The target is a DUF2521 family protein from Ammoniphilus.

Target sequence: MEDNIVSFEKLAVDRHEALQKKALYGIDSQELNKYYEAVVKDTIEHFSFLQKYLAEEFLGDTVIDCFTMGIKASKLRLDGKSVEDIEYVYSHDLQESLAQLSQRHQLYQFLRELDVYSLSMMAEDLGGKWFRKGILYGEKQRKMRLM

Starting nanobody, numbered sequentially along the chain: QVQLVESGGGLVQPGGSLRLSCAASGSNFSDNDMGWYRQAPGKQRELVAHISSGGSTDYADSVKGRFTISRDNAKNTVYLQMNSLKPEDTAVYYCNEWLIVYSSGGGKFPIPSPSWGQGTQVTVSS

Predicted starting complex, target first:
């Protein structure tokens, strides 16, 4: 019983890591850098060195997690769901993911509350955009496999 | 569903003052954090002032000492008193509430309500 439970947990971890590796190859670094320069840089300009580092790690994990979730959600495209329908279905999962990342990165411990709120605007916008890009990338990958 | 109506904007000379109002309906206003945001042409919307449900306030460095956020929970209204206005304060001003999302693991994260008002234009020009 416990060996089977551990085996299932290990299998779930291995699959998650495989999806994250696929996400890293699918994320266009040029697009991400463009977003950083246009939106993030000025918003966090007043952060201390440590706060910038932590904010950038939080946002980076947001991109990876949301893009990866988009790849997973792209299966619904093959079932005929629109991107907008998929975004609606996943809205709770996206919001919960951001809350989990906030705890993991201890945002409230390192940032004043107003800065957490400013960061959350970027995270929601960035996460939504890369979730959508993940859906489109995952759909393309799945169609290539069917060919 | 929350509905937000901003008002009180206008044209004012540098050094002048304006008081913005934001009436909220369809929400549990007294339990929510509220914020004022602004968006200049070609720029991203930025948070300029925050007030918690308990009345604690904070400000972006660019407006600290000049702007004061306040709330009247009996009227479901948040205000922004803007003094010593500068041309760089020219923008459309929006208010919004924050929704706090909790994870199963005890994490929390503020997310701005998706329902935005029309905003109110503030123009600081001679």

All structures and binding effects described here are computed, and none is measured.

Problem: In the binder, D58 forms a salt bridge with target R112 and lies against L114, while the G107 backbone hydrogen-bonds to target Q103. What is the predicted verdict on D58->M with G107->M?

Solution: Unfavorable: much weaker predicted binding, with no reliable placement on the target. Methionine cannot pair with arginine's charge, and a side chain at 107 may strain the CDR3 loop. Either could be responsible.

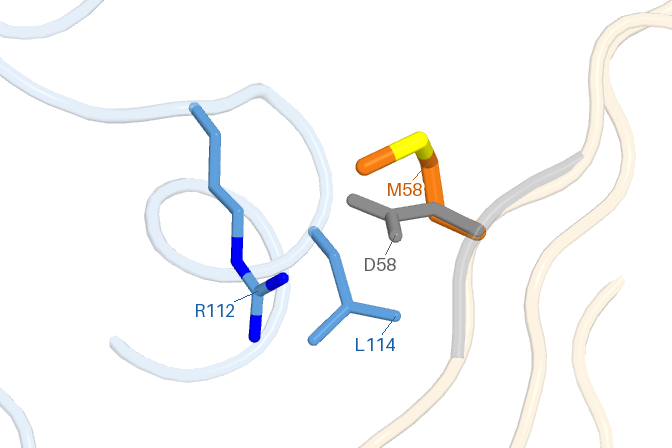
D58->M laid onto the parent's pose near target R112 and L114, with the old side chain gray, the new one orange and target residues blue. Only one of the repeated predictions is pictured each time, with dashes for its possible hydrogen bonds; some don't hold up in repeat predictions, and the text doesn't count them.

Problem: Binder Y102 only grazes target A99, whereas P110 rests on target Y108, V116 and Y117 and hydrogen-bonds to S120 through its backbone. Do Y102->P and P110->S cost any predicted binding?

Solution: Yes, a great deal, and no dependable complex emerges. Adding one proline and removing another may reshape CDR3, and serine offers less nonpolar surface than proline.

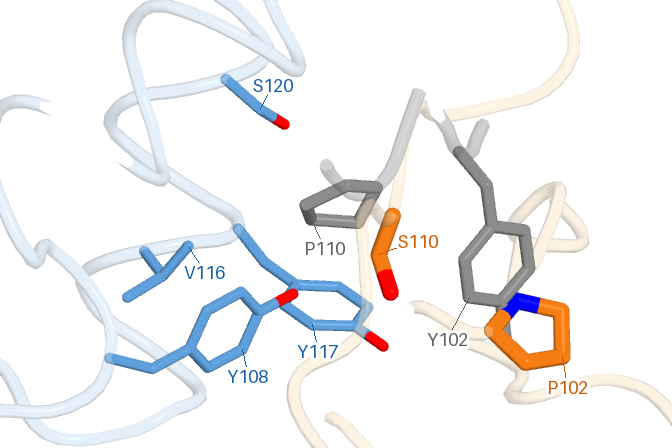
P110->S and Y102->P on the parent's pose, with target Y108, V116, Y117 and S120.

Problem: In CDR3, V101 touches target Q95, and S103 touches target A99 and Q100. Is there any predicted benefit from V101->I with S103->N?

Solution: None. The pair is a large predicted liability and leaves the binding mode uncertain. Both replacements are modestly larger, so this stretch may have little spare room.

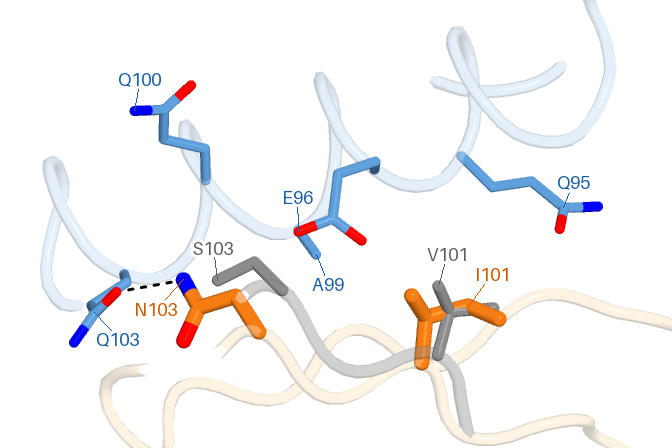
S103->N and V101->I near target Q95, A99, Q100 and Q103.

Problem: Binder W98 lies against target Y117 and M121, and the G105 backbone hydrogen-bonds to target Q103. Should W98->M with G105->D be considered a downgrade from the parent, still the starting nanobody?

Solution: No, a large predicted upgrade, and this design becomes the parent. M98 keeps only target Y117, and D105 settles against target Q100. Binder K43 gains a salt bridge with target D42, while binder D33 loses both its hydrogen bond to target Y117 and its unfavorable closeness to E113. The new charge pair and eased repulsion may help, but neither replacement can be credited alone.

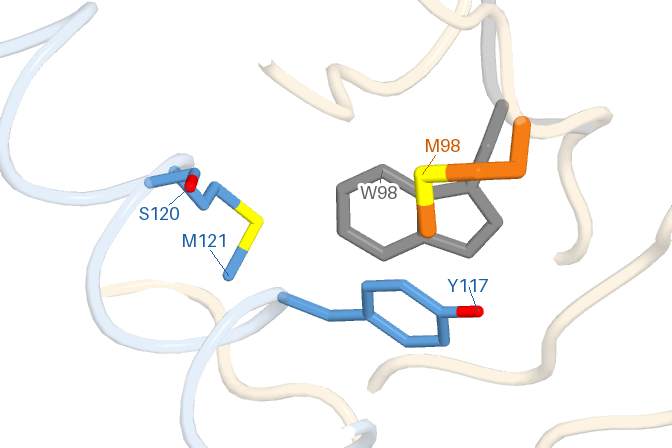
W98->M beside target Y117, S120 and M121.

Problem: In this parent, H50 touches target Y117, Y59 brushes target R112 and L114, and F109 sits among target L98, A99, S120 and A123. With H50->K, Y59->Q and F109->I, would the binder be expected to hold on more firmly?

Solution: Yes, more firmly in the prediction, and all three are carried forward. K50 forms a salt bridge with target E113 and lies along L114 and Y117. Q59 remains peripheral, and I109 trades target A123 for S102. Binder D33 returns to target Y117 and E113. Lysine plausibly contributes, since it offers an opposite charge to that glutamate.

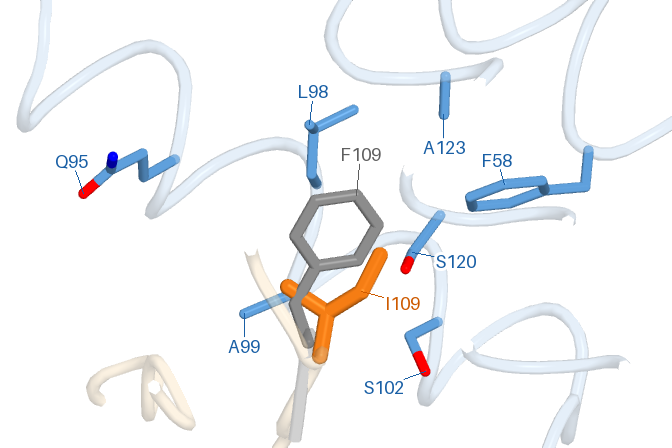
F109->I among target F58, L98, A99, S102, S120 and A123.

Problem: Binder D58 pairs with target R112 and touches L114, S104 hydrogen-bonds to target E96, and the G107 backbone bonds to target Q103. Does a design with D58->K, S104->P and G107->K show enhanced predicted affinity over the parent?

Solution: No, greatly diminished, with no trustworthy docking. K58 would face a like charge in target R112, and proline lacks serine's hydrogen-bond donors. Losing glycine's flexibility could add to the trouble.

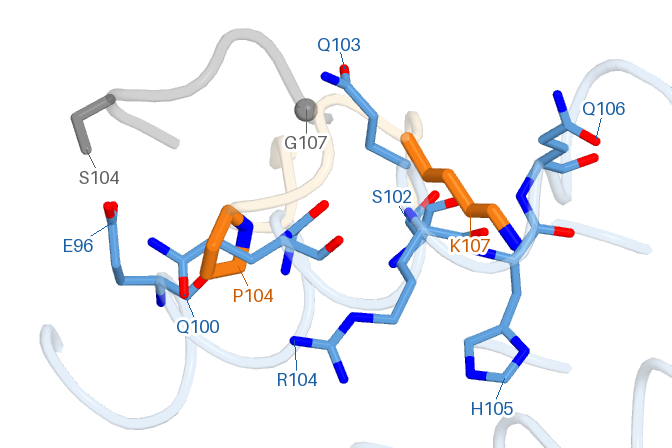
S104->P and G107->K on the parent's pose, near target E96, Q100, S102 and Q103.

Problem: Binder M98 touches target Y117, and I109 touches target L98, A99, S102 and S120. What is the predicted verdict on M98->W with I109->F, both returns to the starting residues?

Solution: Favorable: stronger predicted binding, making this the new parent. W98 keeps target Y117 and hydrogen-bonds to S120. F109 retains the isoleucine's partners and adds target F58, L107, V116 and A123, so its ring probably fills this largely nonpolar pocket better. Binder Q59 gains a backbone hydrogen bond to target R112, and binder P112 meets target S120 and E124, though binder G107 loses its bond to target Q103. The earlier gains evidently did not require keeping M98 and I109.

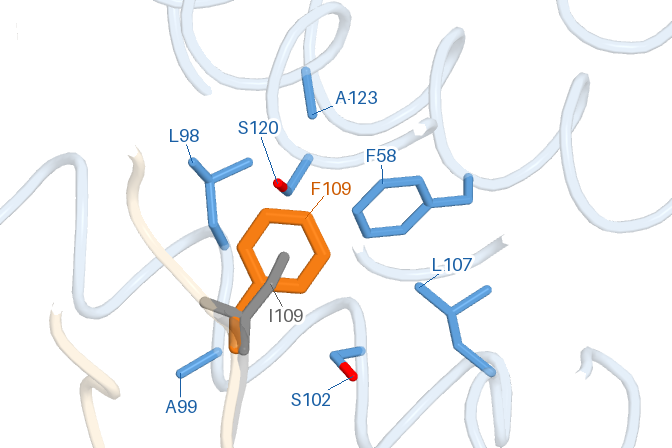
I109->F among target F58, L98, A99, S102, L107, S120 and A123.

Problem: Binder K50 pairs with target E113 and lies along L114 and Y117, while F109 fills the target pocket around L98. Do K50->Y and F109->I cost any predicted binding?

Solution: Yes, predicted binding is lost, and the parent stays. Y50 hydrogen-bonds to target E113 but gives up the salt bridge and L114. I109 falls short of target L107, V116 and A123, and the hydrogen bonds from binder Q59 and W98 disappear. Isoleucine appears tolerable here, but a looser fit.

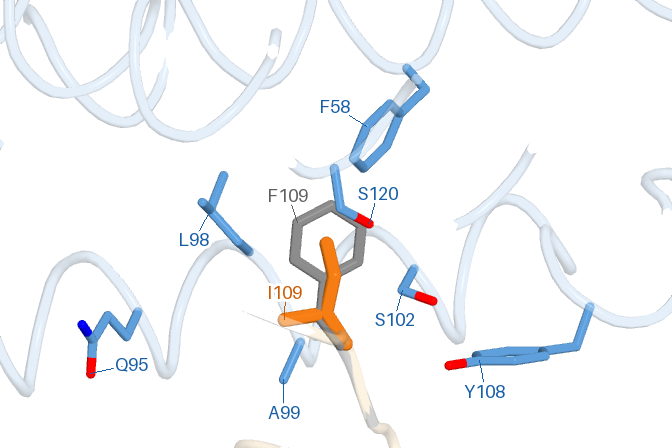
F109->I among target F58, L98, A99, S102 and S120.

Problem: Binder W98 rests on target Y117 and hydrogen-bonds to S120, whereas G107 now only skims target A99 and Q103. Is there any predicted benefit from W98->Y with G107->P?

Solution: None. It is a severe predicted liability, without a credible bound arrangement. Since methionine is tolerated at 98, suspicion leans toward proline stiffening the loop, though tyrosine is not tested alone.

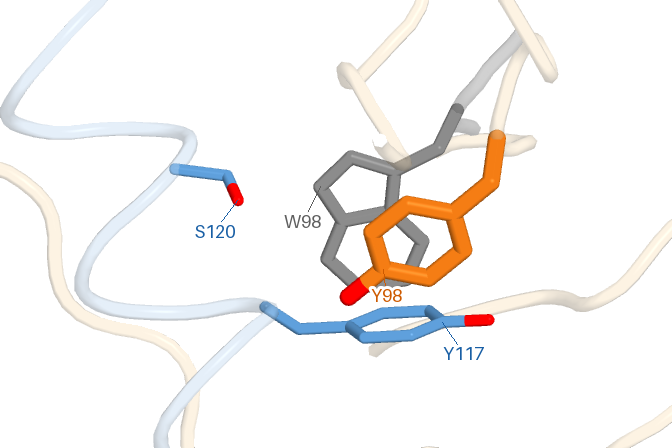
W98->Y beside target Y117 and S120.

Problem: Binder G106 makes slight contact with target Q103, and F109 spans the target pocket from F58 to A123. Should G106->Q with F109->L be considered a downgrade?

Solution: Yes, a large predicted downgrade. Q106 adds no real contact, and L109 keeps only target L98, A99 and S120. Binder W98 loses its hydrogen bond to target S120, and binder P112 leaves the target. Leucine probably underfills the pocket, and replacing glycine may also disturb the loop.

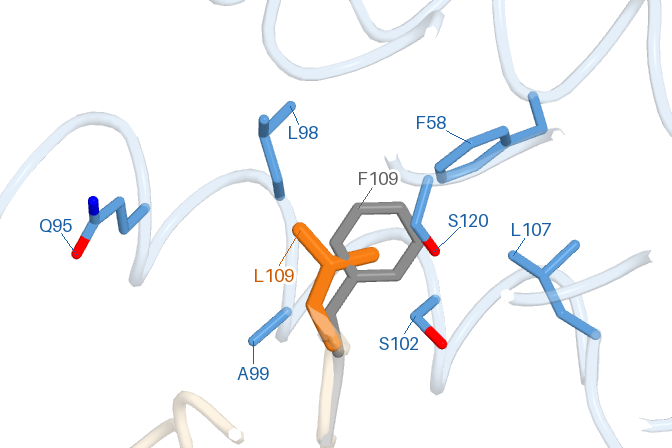
F109->L among target F58, L98, A99, S102, L107 and S120.

Problem: Binder D58 holds its salt bridge to target R112 beside L114, and F109 occupies the pocket. With D58->N and F109->N, would the binder be expected to grip more firmly?

Solution: No, far less firmly in the prediction. N58 keeps target L114 but loses the salt bridge. N109 hydrogen-bonds to target S120 and otherwise touches only L98 and A99. One polar bond seems poor compensation for a charge pair and a buried aromatic ring.

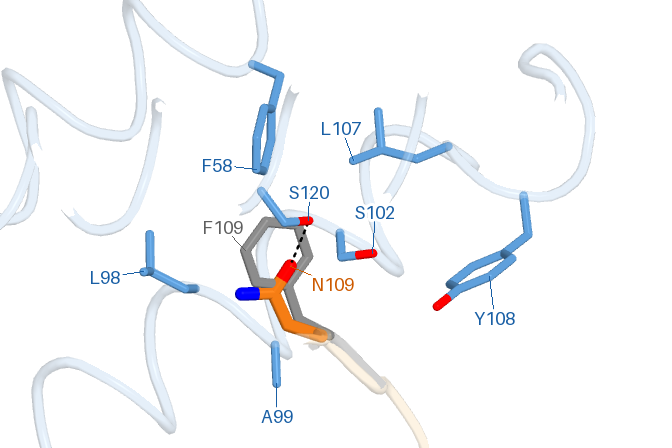
F109->N among target F58, L98, A99, L107 and S120.

Problem: Binder K50 pairs with target E113, D105 touches target Q100, and P112 rests on target S120 and E124. Does a design with K50->H, D105->G and P112->E show enhanced predicted affinity?

Solution: No, sharply diminished, and the complex cannot be placed with confidence. The starting nanobody docks with H50 and G105, which casts suspicion on the new glutamate, a likely source of repulsion against target E124. Losing the lysine's salt bridge may compound it.

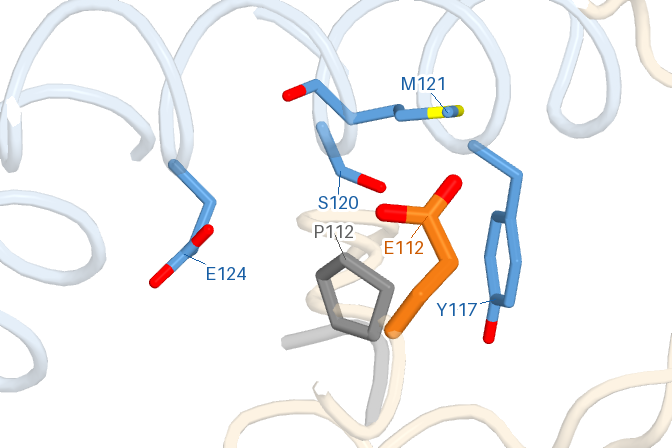
P112->E on the parent's pose, near target Y117, S120, M121 and E124.

Problem: Binder Q59 hydrogen-bonds to target R112 through its backbone, and F109 supplies the pocket's aromatic ring. What is the predicted verdict on Q59->M with F109->G?

Solution: Unfavorable: much weaker predicted binding. M59 preserves the backbone bond, but G109 merely grazes target A99. Binder W98, P110 and P112 also lose contacts. The emptied pocket is the likelier cause, and it seems to loosen the surrounding loop.

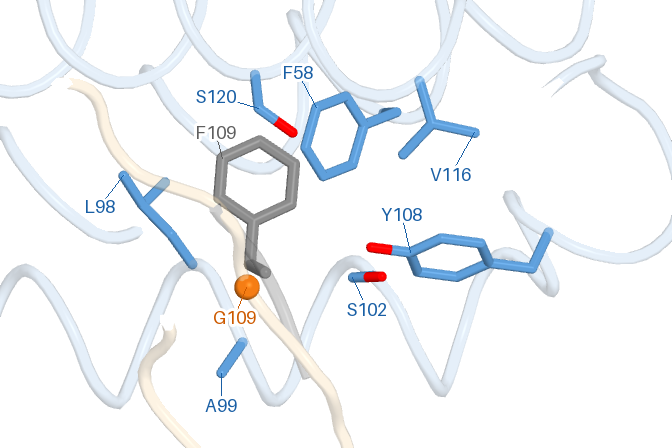
F109->G among target F58, L98, A99, S102, V116 and S120.

Problem: Binder S103 touches target A99 and Q100, while S104 now only brushes target E96 and Q100. Do S103->L and S104->V cost any predicted binding?

Solution: Yes, the predicted loss is large. L103 adds contact with target Q103, but V104 finds no stable partner. Binder K108 loses its backbone bond to target S102, and binder F109 slips off target L107. Bulkier nonpolar side chains may displace the loop from this mostly polar stretch of helix.

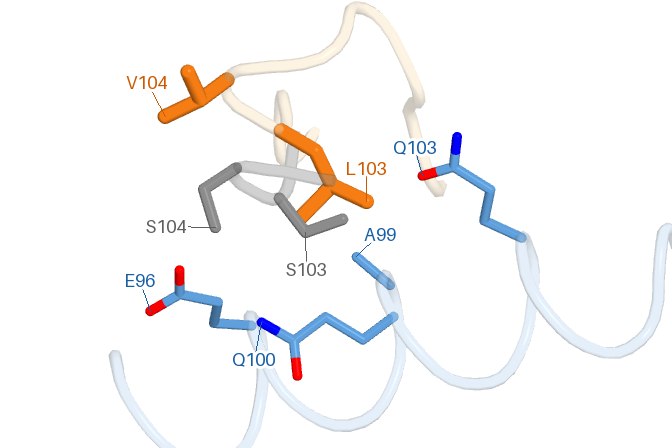
S103->L and S104->V near target E96, A99, Q100 and Q103.

Problem: Binder D105 touches target Q100, K108 lies on target Y108 and bonds through its backbone to S102, and I111 touches target Q95. Is there any predicted benefit from D105->K, K108->I and I111->E?

Solution: None. They are a major predicted liability, leaving no convincing pose. Three charge changes in one loop are hard to separate, though a glutamate at 111 could be repelled by target E124, which that position touches in some designs.

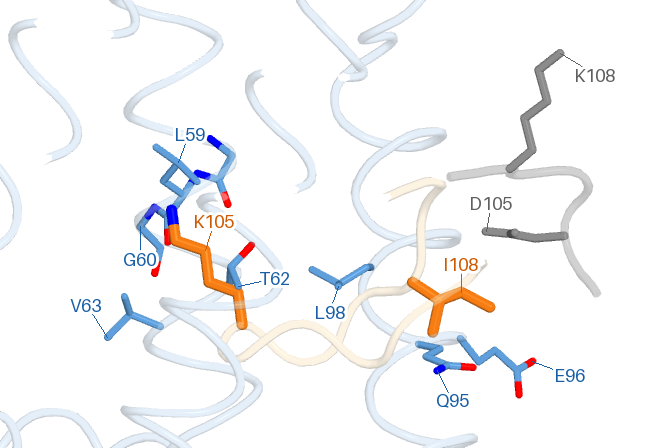
K108->I and D105->K on the parent's pose, with target F58, Q95, E96 and L98.

Problem: Binder D33 touches and hydrogen-bonds to target Y117 but sits near the like charge of E113, and D105 touches target Q100. Should D33->N with D105->S be considered a downgrade?

Solution: Yes, a steep predicted downgrade. N33 removes the repulsion and keeps the hydrogen bond, and S105 bonds to target Q103. However, binder Q59 and W98 lose their hydrogen bonds, and binder P112 leaves target S120. The local contacts do not explain so large a fall, though it fits a useful role for D105.

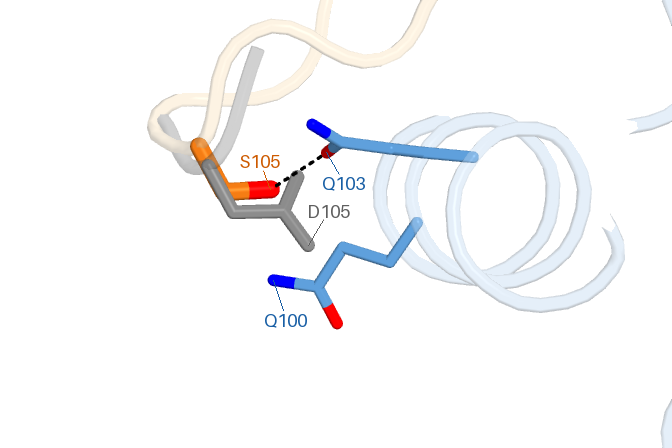
D105->S beside target Q100 and Q103.

Problem: Binder D58 pairs with target R112 and touches L114, and G107 skims target A99 and Q103. With D58->E and G107->H, would the binder be expected to hold on more firmly?

Solution: No, much less firmly in the prediction. E58 keeps the salt bridge but approaches the like charge of target E113. H107 hydrogen-bonds to target S102 and Q103, and binder K108 gains a salt bridge with target E113. Meanwhile, binder Q59, W98 and K108 lose their former hydrogen bonds. The added contacts may come at the price of a distorted loop and fresh repulsion.

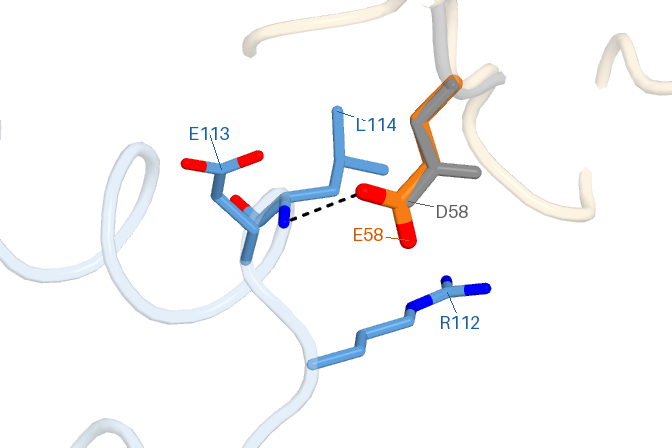
D58->E beside target R112, E113 and L114.

The best design overall is the parent produced by M98->W and I109->F. It differs from the start by H50->K, Y59->Q and G105->D, has a confidently modelled interface, and is predicted to bind much more strongly.

Final sequence: QVQLVESGGGLVQPGGSLRLSCAASGSNFSDNDMGWYRQAPGKQRELVAKISSGGSTDQADSVKGRFTISRDNAKNTVYLQMNSLKPEDTAVYYCNEWLIVYSSDGGKFPIPSPSWGQGTQVTVSS

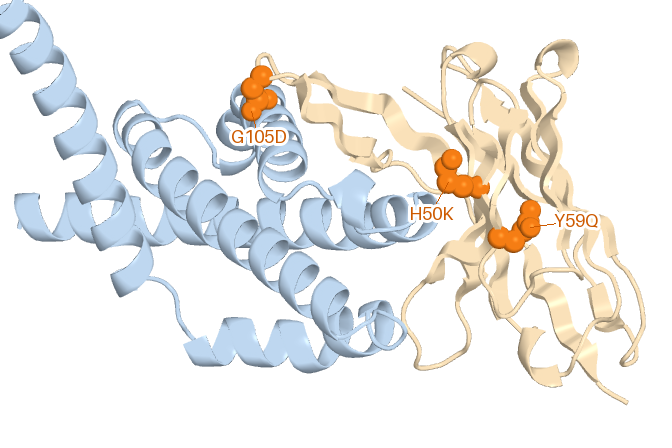
The whole final complex, with the target pale blue, the binder pale orange and side chains that differ from the start as orange spheres.

The predictions favor a CDR3 anchored by phenylalanine at binder 109, in the pocket lined by target F58, L98, A99, L107, V116 and A123. Around it, they favor binder W98, P110 and P112 against the target helix running from V116 to E124. In CDR2 they favor matched charges: lysine at 50 for target E113, and the short acid aspartate at 58 for target R112. Binder 59 appears to contribute mainly through its backbone.

Along the target helix from Q95 to Q103, the favored binder loop keeps serines at 103 and 104, aspartate at 105 and glycines at 106 and 107. The predictions discourage bulk or new prolines in that loop, small or polar residues at 109, loss of the charge at 58, and added acids near target E124. Because every design changes several residues together, these preferences are inferences, best supported at binder 109 and 58.